Client: What is the target, and how does the starting design sit on it?

Consultant: The target is V-set and transmembrane domain-containing protein 5, or possibly one domain of it: MGSPEDAQDKHMRWARGSAGQGVSLYIPQSAINATVEEDILLSVEYSCHGVPTIVWRYTSNWGVQKIVEWKPGTQANISQSHKDRVCTFDNGSIQLFSVGVRDSGYYVITVTESLGSSQFGTIVLHVSESTTEEIELQDVEC

The binder is a nanobody, starting as: QVQLQESGGGLVQPGGSLRLSCAASGTTGGIVRWGWYRQAPGKERELVASILLDGNPRYAESVEGRFTISRDNVKNTLYLQMNSLKPEDTAMYYCRDEVHESWGQGTQVTVSS

In silico complex, binder last:
């Protein structure tokens, strides 16, 4: 896709986090609205030296929880709480399957290169439980 | 790596007030879940209050109604307004990035009757 639209597809949230000189992190969409039972892609891209360690964590008002940790090209270590609900991609993205209202909150990715530099990024997810009533109020236009 | 620096502790009489601050550096993205903890002599460190990036706070029952947590995302600073202080609030107070488990060095609060 080498067209002009590539330059305008960047709803970028450039890397936020610690010193970050060796790691770049790009988040096309940092806020996602979903309805219950949807599958959601938490999409990122990174660049760094070597093979990093990637960690996704979830937090809301009620706590912090590691979702998954891996090095691209190796098998991911998925936490018990998200077993069978998450898959990982070599570009650092993860997919959450069949989200519920309790999946609403902040998803924080940390990319750490072997020399110790790291970058952080955040995606906020809002999942609506009133899908049936909300969908009726938001009729599809024909 | 996030670096956290607390300030604003001190000696105060019961019923008095203090405002703690915690400055964050080493991050441009803001701390998603940011908290205050305290540790009294001989006791375990306990959560006092936490706040999400959007400003949504949570308090320990023992401080609710007396303490107010807030944050300034432009200055990358966390605050704790402590009112109606009691001798039981005497402790070392720490700020923490809850997601990355980074701690500050602490600031002492002493409420002397």
């Amino acid at each position: 896709m080498g067209s002009p639209e590539d330059a305008q597809d960047k709803h970028m949230r450039w890397a936020r986090g610690s010193a970050g000189q060796g790691v770049s992190l790009y988040i096309p969409q940092s806020a996602i609205n979903a309805t219950v039972e949807e599958d959601i892609l938490l999409s990122v891209e990174y660049s760094c030296h070597g093979v990093p360690t990637i960690v996704w964590r979830y937090t809301s008002n009620w706590g912090v929880q590691k979702i998954v940790e891996w090095k691209p090209g190796t098998q991911a270590n998925i936490s018990q709480s998200h077993k069978d609900r998450v898959c990982t991609f070599d570009n650092g993205s993860i997919q959450l399957f069949s989200v519920g209202v309790r999946d609403s909150g902040y998803y924080v990715i940390t990319v750490t290169e072997s020399l110790g530099s790291s970058q952080f990024g955040t995606i906020v997810l809002h999942v609506s439980e009133s899908t049936t009533e909300e969908i009726e109020l938001q009729d599809v236009e024909c | 790596q996030v670096q956290l620096q607390e300030s604003g502790g001190g000696l105060v009489q019961p019923g008095g007030s203090l405002r703690l601050s915690c400055a964050a550096s080493g991050t441009t993205g803001g701390i998603v879940r940011w908290g205050w903890y305290r540790q009294a002599p001989g006791k375990e460190r306990e959560l006092v209050a936490s706040i999400l990036l959007d400003g949504n706070p949570r308090y320990a029952e023992s401080v609710e109604g007396r303490f107010t947590i807030s944050r300034d995302n432009v200055k990358n600073t966390l605050y704790l307004q402590m009112n109606s202080l009691k001798p039981e609030d005497t402790a070392m107070y720490y700020c923490r990035d809850e997601v990355h488990e980074s701690w500050g060095q602490g600031t002492q609060v002493t409420v002397s009757s």

Numbering is sequential along each chain, without an antibody scheme. All structures and effects on binding here are computed estimates, not measurements.

The binder's CDR loops cover a patch of strands and the loop carrying the target's N61 and W62. In CDR1, T28 meets target R16, V32 rests on target Y106, V108 and T122, and R33 hydrogen-bonds to the target backbone at S60 and N61. CDR2 spans target S60 to W62 and Y106. In CDR3, V99 lies against target R57, T59 and V108, and H100 reaches target T110 and F120.

Client: The first trial mutates the binder from T to H at position 27 and V to L at position 99. Is that harmful or helpful?

Consultant: Very harmful, the prediction suggests. T27 has no lasting hold on the target, while V99 sits on its strands. The mutant cannot be placed reliably. Leucine branches farther out than valine and may fit poorly, but either mutation could be responsible.

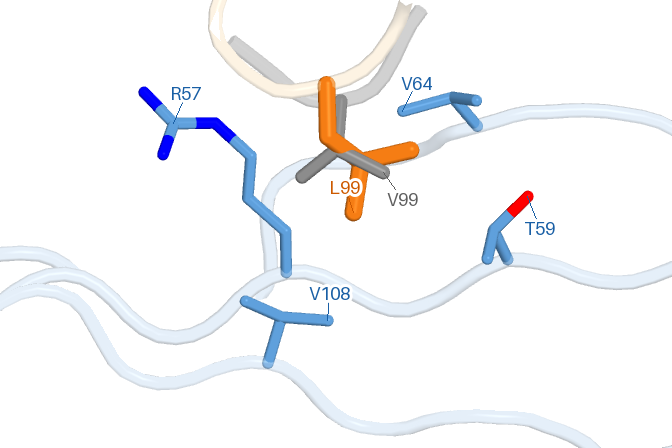
V to L at position 99 near target R57, T59, V64 and V108, with the old side chain gray, the new one orange and target residues blue. Only one of the repeated predictions is pictured each time, with dashes for its possible hydrogen bonds; the description keeps to bonds found in a majority of the models.

Client: What's the likely effect of G to A at position 26 with L to A at position 52?

Consultant: Likely a large loss in binding, with no dependable pose. G26 only grazes target S18, whereas L52 lies against target S60, N61 and Y106. Alanine may leave a gap there, or CDR1 may need glycine's flexibility.

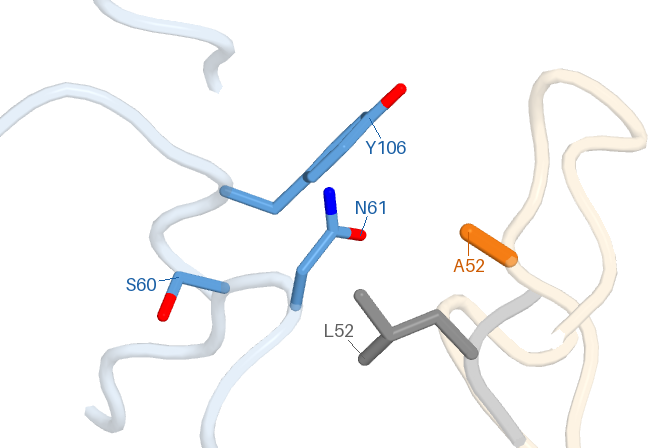
L to A at position 52, with target S60, N61 and Y106.

Client: Should G to L at position 26 with V to Q at position 32 be considered a gain-of-binding variant?

Consultant: No, it is predicted to lose heavily, and its placement is uncertain. V32 nestles among target Y106, V108 and T122, a largely nonpolar spot that could leave glutamine's amide without partners. G26 is also replaced, so the cause stays open.

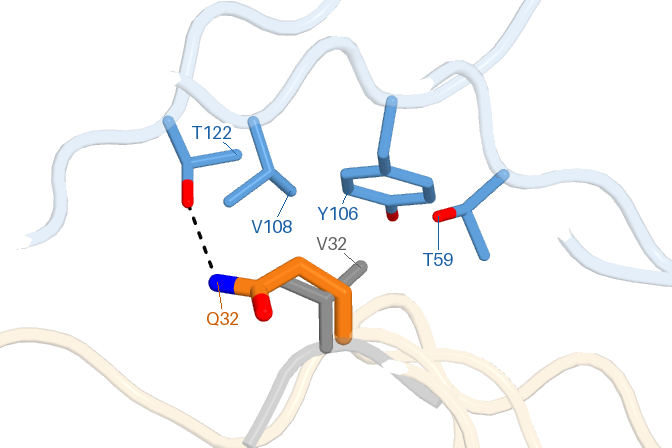
V to Q at position 32, with target T59, Y106, V108 and T122.

Client: Is G to S at position 26 with L to Y at position 52 an upgrade over the current lead?

Consultant: No, it's a steep predicted downgrade, again without a trustworthy pose. Tyrosine may be too bulky for leucine's place between the target's loop and Y106, though the serine could also be at fault.

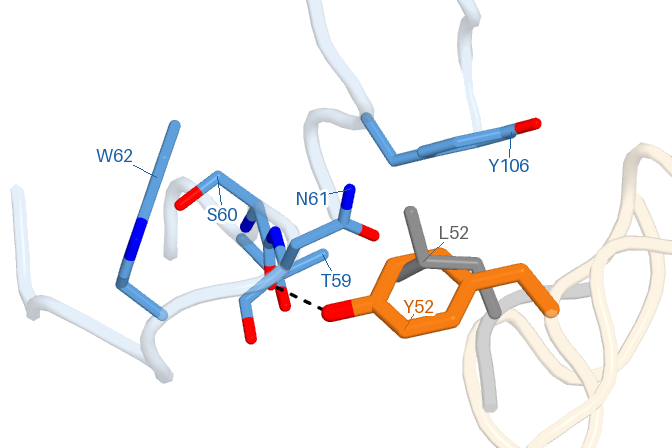
L to Y at position 52, with target S60, N61, W62 and Y106.

Client: Is V to I at position 99 harmful or helpful?

Consultant: Neither, going by the prediction. Isoleucine keeps valine's contacts with target T59 and V108 and trades R57 for V64. Both side chains are nonpolar and branch near the backbone, which may make them interchangeable here. The starting design remains the current lead.

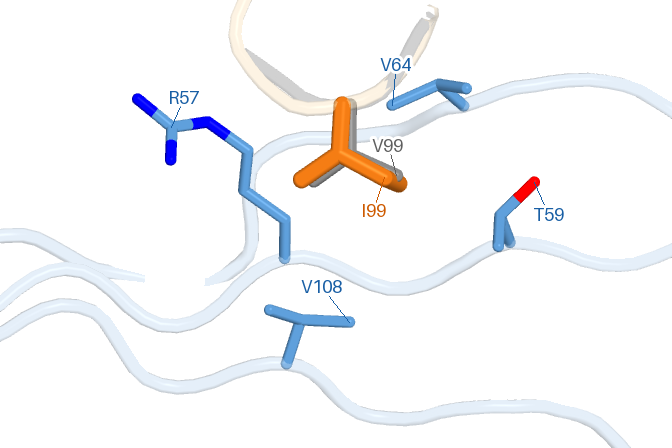
V to I at position 99, with target R57, T59, V64 and V108.

Client: What's the likely effect of G to S at position 26 with L to F at position 52?

Consultant: Likely a severe loss, with no clear binding arrangement. Phenylalanine lacks tyrosine's hydroxyl, so that group alone is unlikely to explain the earlier result. Every replacement of L52 comes with a replacement of G26, however, so their effects cannot be separated.

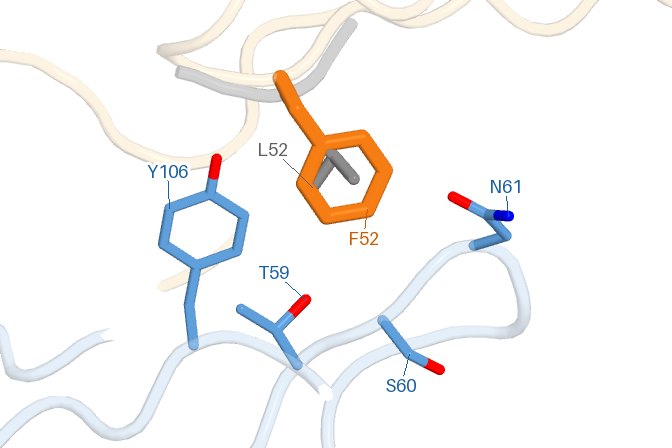
L to F at position 52, with target T59, S60, N61 and Y106.

Client: Does D to S at position 54 with H to R at position 100 count as a gain-of-binding variant?

Consultant: No, predicted binding falls sharply. D54 hydrogen-bonds through its backbone to target Y106, and H100 bonds to target T110 while touching F120. The mutant has no reliable pose. Arginine might be repelled by target R57, or serine might alter the CDR2 turn.

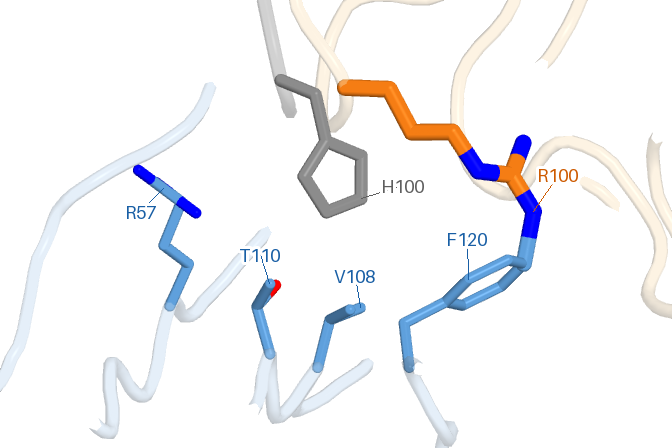
H to R at position 100, with target R57, V108, T110 and F120.

Client: Is T to Q at position 27 with H to F at position 100 an upgrade?

Consultant: Yes, it's a predicted upgrade, and it becomes the current lead. Q27 reaches target F120, a contact threonine lacks. F100 gives up the hydrogen bond to target T110 but lies against target R57, V108 and F120. A nonpolar ring plausibly suits that surface, although the credit belongs to the pair.

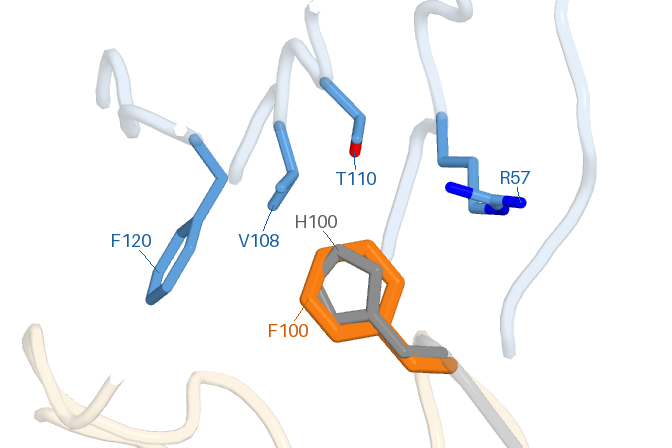
H to F at position 100, with target R57, V108, T110 and F120.

Client: Is Q to I at position 27 with R to I at position 58 harmful or helpful?

Consultant: Harmful, as modelled. Isoleucine at 27 still meets target F120. At 58, arginine rests against target N61, while the shorter isoleucine only brushes it. Losing that long, polar side chain may be the cost, but the mutations are not tested separately.

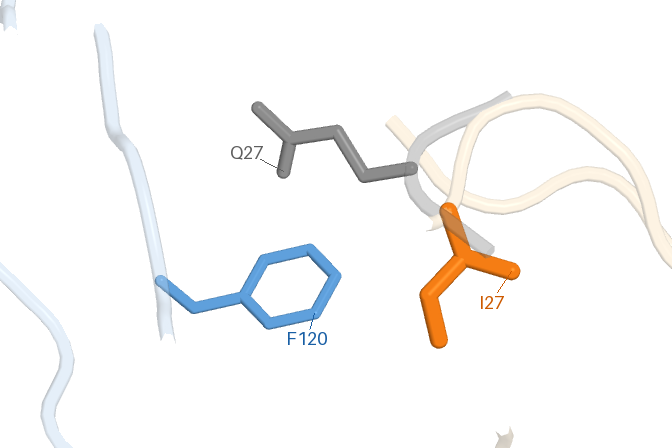
Q to I at position 27 beside target F120, with the old binder laid onto the new pose.

Client: What's the likely effect of R to W at position 33 with R to T at position 58?

Consultant: Likely a loss in binding. Tryptophan lies across target T59, G63 and V64 but drops arginine's hydrogen bonds to the target backbone at S60 and N61. T58 also loses hold of target N61. Both changes loosen ties to the same loop, which may explain the result.

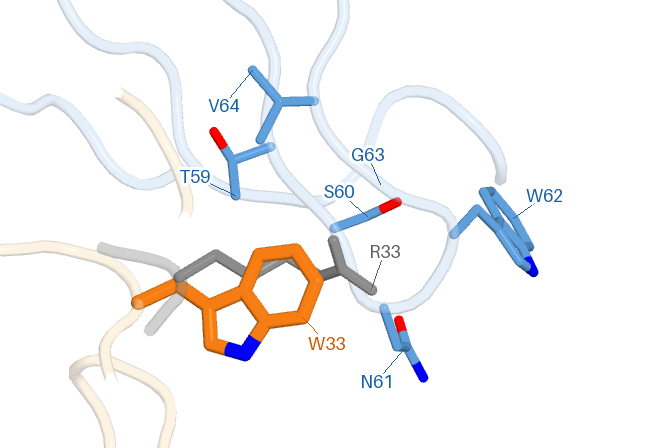
R to W at position 33, with target T59 through V64.

Client: Should G to Y at position 30 be considered a gain-of-binding variant?

Consultant: No, predicted binding is about the same. Glycine just skims target F120, and tyrosine finds no consistent partner. Its ring presumably points away from the interface, so the current lead keeps G30.

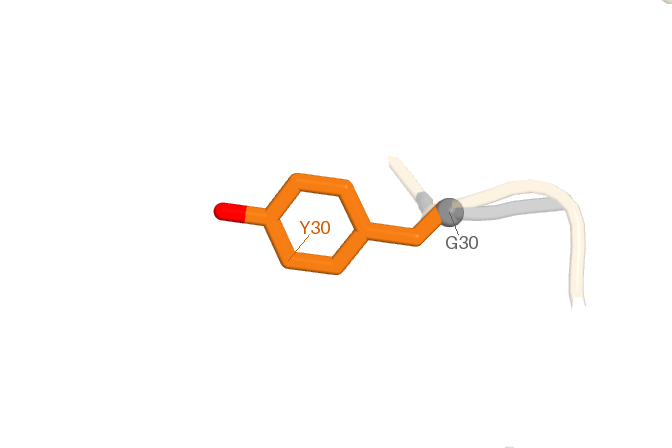
G to Y at position 30, with no target residue close enough to draw.

Client: Is N to S at position 56 an upgrade over the current lead?

Consultant: No, it's a sideways move in the prediction. Both small polar residues make only glancing contact with target N61, so little seems to change. N56 stays.

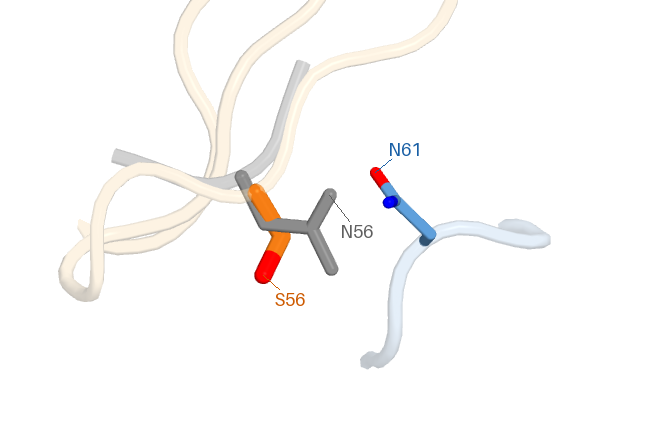
N to S at position 56, with target N61.

Client: Is F to S at position 100 harmful or helpful?

Consultant: Harmful, by the computed result. Serine keeps contact with target F120 but loses R57 and V108, and a new contact between binder R33 and target T59 does not compensate. This single mutation suggests the ring contributes.

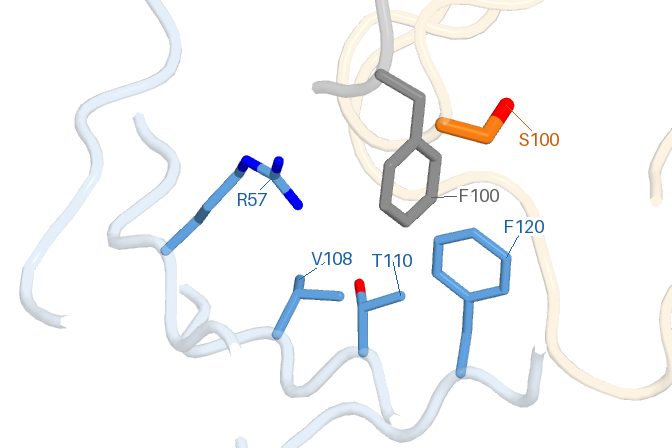
F to S at position 100, with target R57, V108, T110 and F120.

Client: What's the likely effect of T to D at position 28 with R to K at position 33?

Consultant: Likely a gain in binding, and both enter the current lead. Lysine preserves the hydrogen bonds to the target backbone at S60 and N61, and leans on target T59 instead of G63. Its compact charged tip may suit those backbone carbonyls. T28 by now only brushes target F120, and D28 has no regular partner, though an indirect benefit is possible.

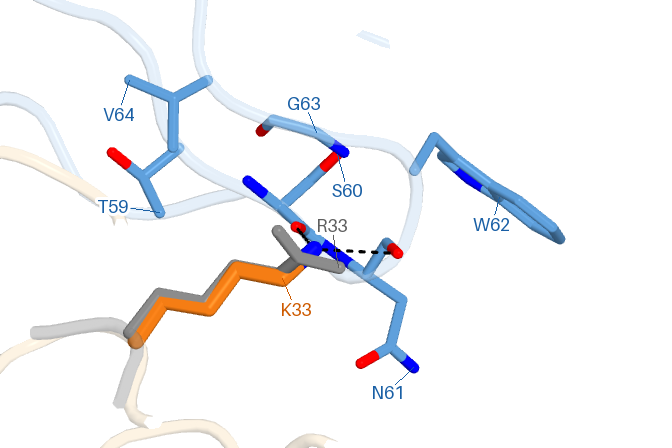
R to K at position 33, with target T59 through V64.

Client: Does G to L at position 30 with D to P at position 54 make a gain-of-binding variant?

Consultant: No, it loses badly in the prediction, with no convincing pose. G30 hardly reaches target F120 and tolerates tyrosine in an earlier design, so suspicion falls on proline. It has no backbone NH and stiffens the loop, which could disrupt D54's backbone bond to target Y106.

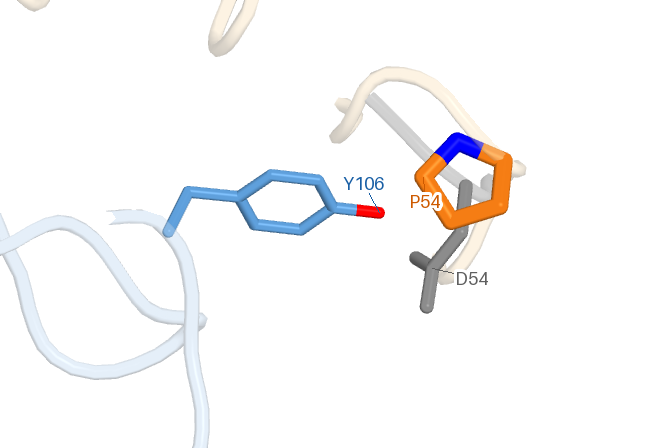
D to P at position 54, with target Y106.

Client: Is D to N at position 54 an upgrade?

Consultant: No, it's a predicted downgrade. The backbone bond to target Y106 survives, but binder N56 loses a hydrogen bond that it makes to target N61 in the current lead. Aspartate's charge may help hold CDR2 in shape.

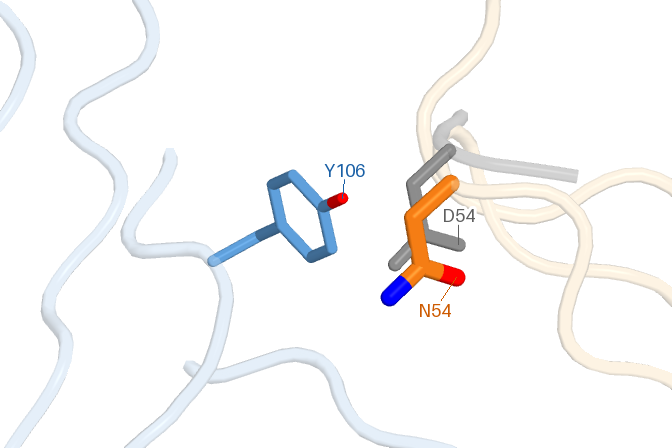
D to N at position 54, with target Y106.

Client: Is G to Q at position 29 harmful or helpful?

Consultant: Helpful, the prediction indicates, and it joins the current lead. Glycine scarcely meets target F120, whereas glutamine lies against it and hydrogen-bonds to its backbone. A long side chain with an amide tip seems well suited to doing both.

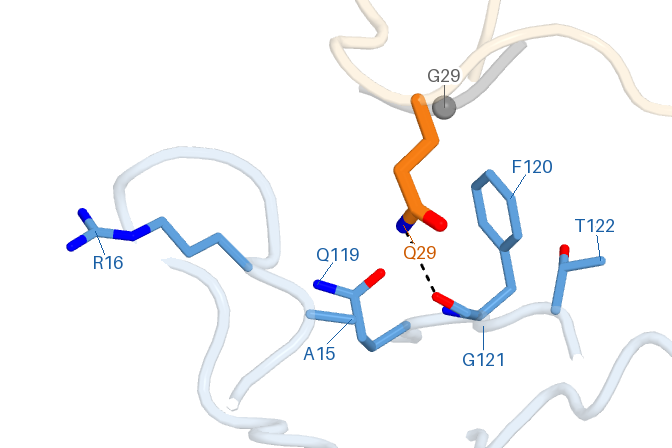
G to Q at position 29, with target R16, Q119, F120 and G121.

Client: What's the likely effect of F to M at position 100?

Consultant: Likely a large loss, so F100 stays. In the current lead, phenylalanine's contact is with target F120, and methionine keeps it. The contacts therefore don't explain the drop, though a flexible chain may be a poor substitute for a flat ring.

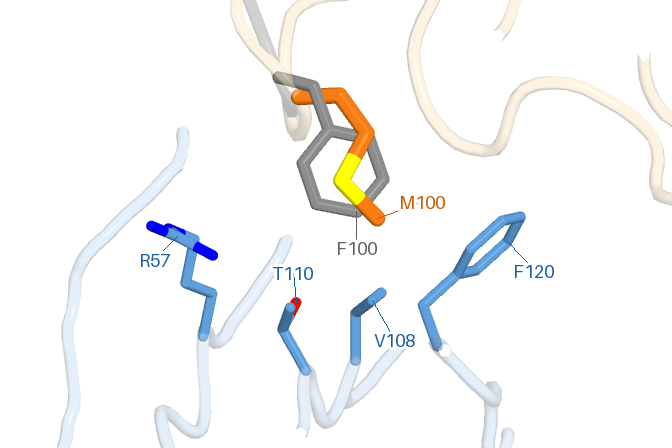
F to M at position 100, with target R57, V108, T110 and F120.

Client: Which design is best overall?

Consultant: The one carrying Q27, D28, Q29, K33 and F100. It is predicted to bind far better than the start, with a confidently modelled interface. Its sequence is: QVQLQESGGGLVQPGGSLRLSCAASGQDQGIVKWGWYRQAPGKERELVASILLDGNPRYAESVEGRFTISRDNVKNTLYLQMNSLKPEDTAMYYCRDEVFESWGQGTQVTVSS

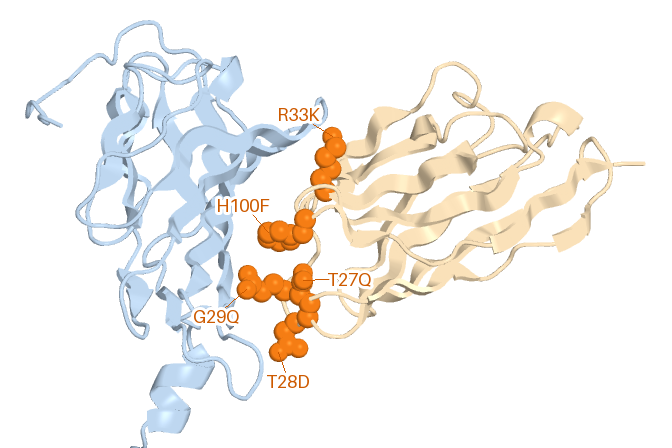
The final complex, with the target pale blue, the binder pale orange and side chains that differ from the start as orange spheres.

Client: So what does this target want from a binder?

Consultant: The predictions favor surrounding target F120 with phenylalanine at binder position 100 and glutamines at 27 and 29, the latter also bonding to the target backbone. Single mutations support F100 and Q29 directly.

At the target's S60 and N61, they favor a positively charged hydrogen-bond donor at binder position 33, with lysine in the best design, alongside binder N56 and R58. Around target Y106 and V108, the best design keeps the binder's nonpolar V32, L52, L53 and V99, with isoleucine tolerated at 99. Aspartate is preferred at 54.

The predictions argue against serine or methionine at 100 and asparagine at 54, while a ring at 30 adds nothing. Replacing binder G26, V32, L52 or R58, or introducing tryptophan at 33 or proline at 54, also looks risky, though that evidence comes only from paired mutations.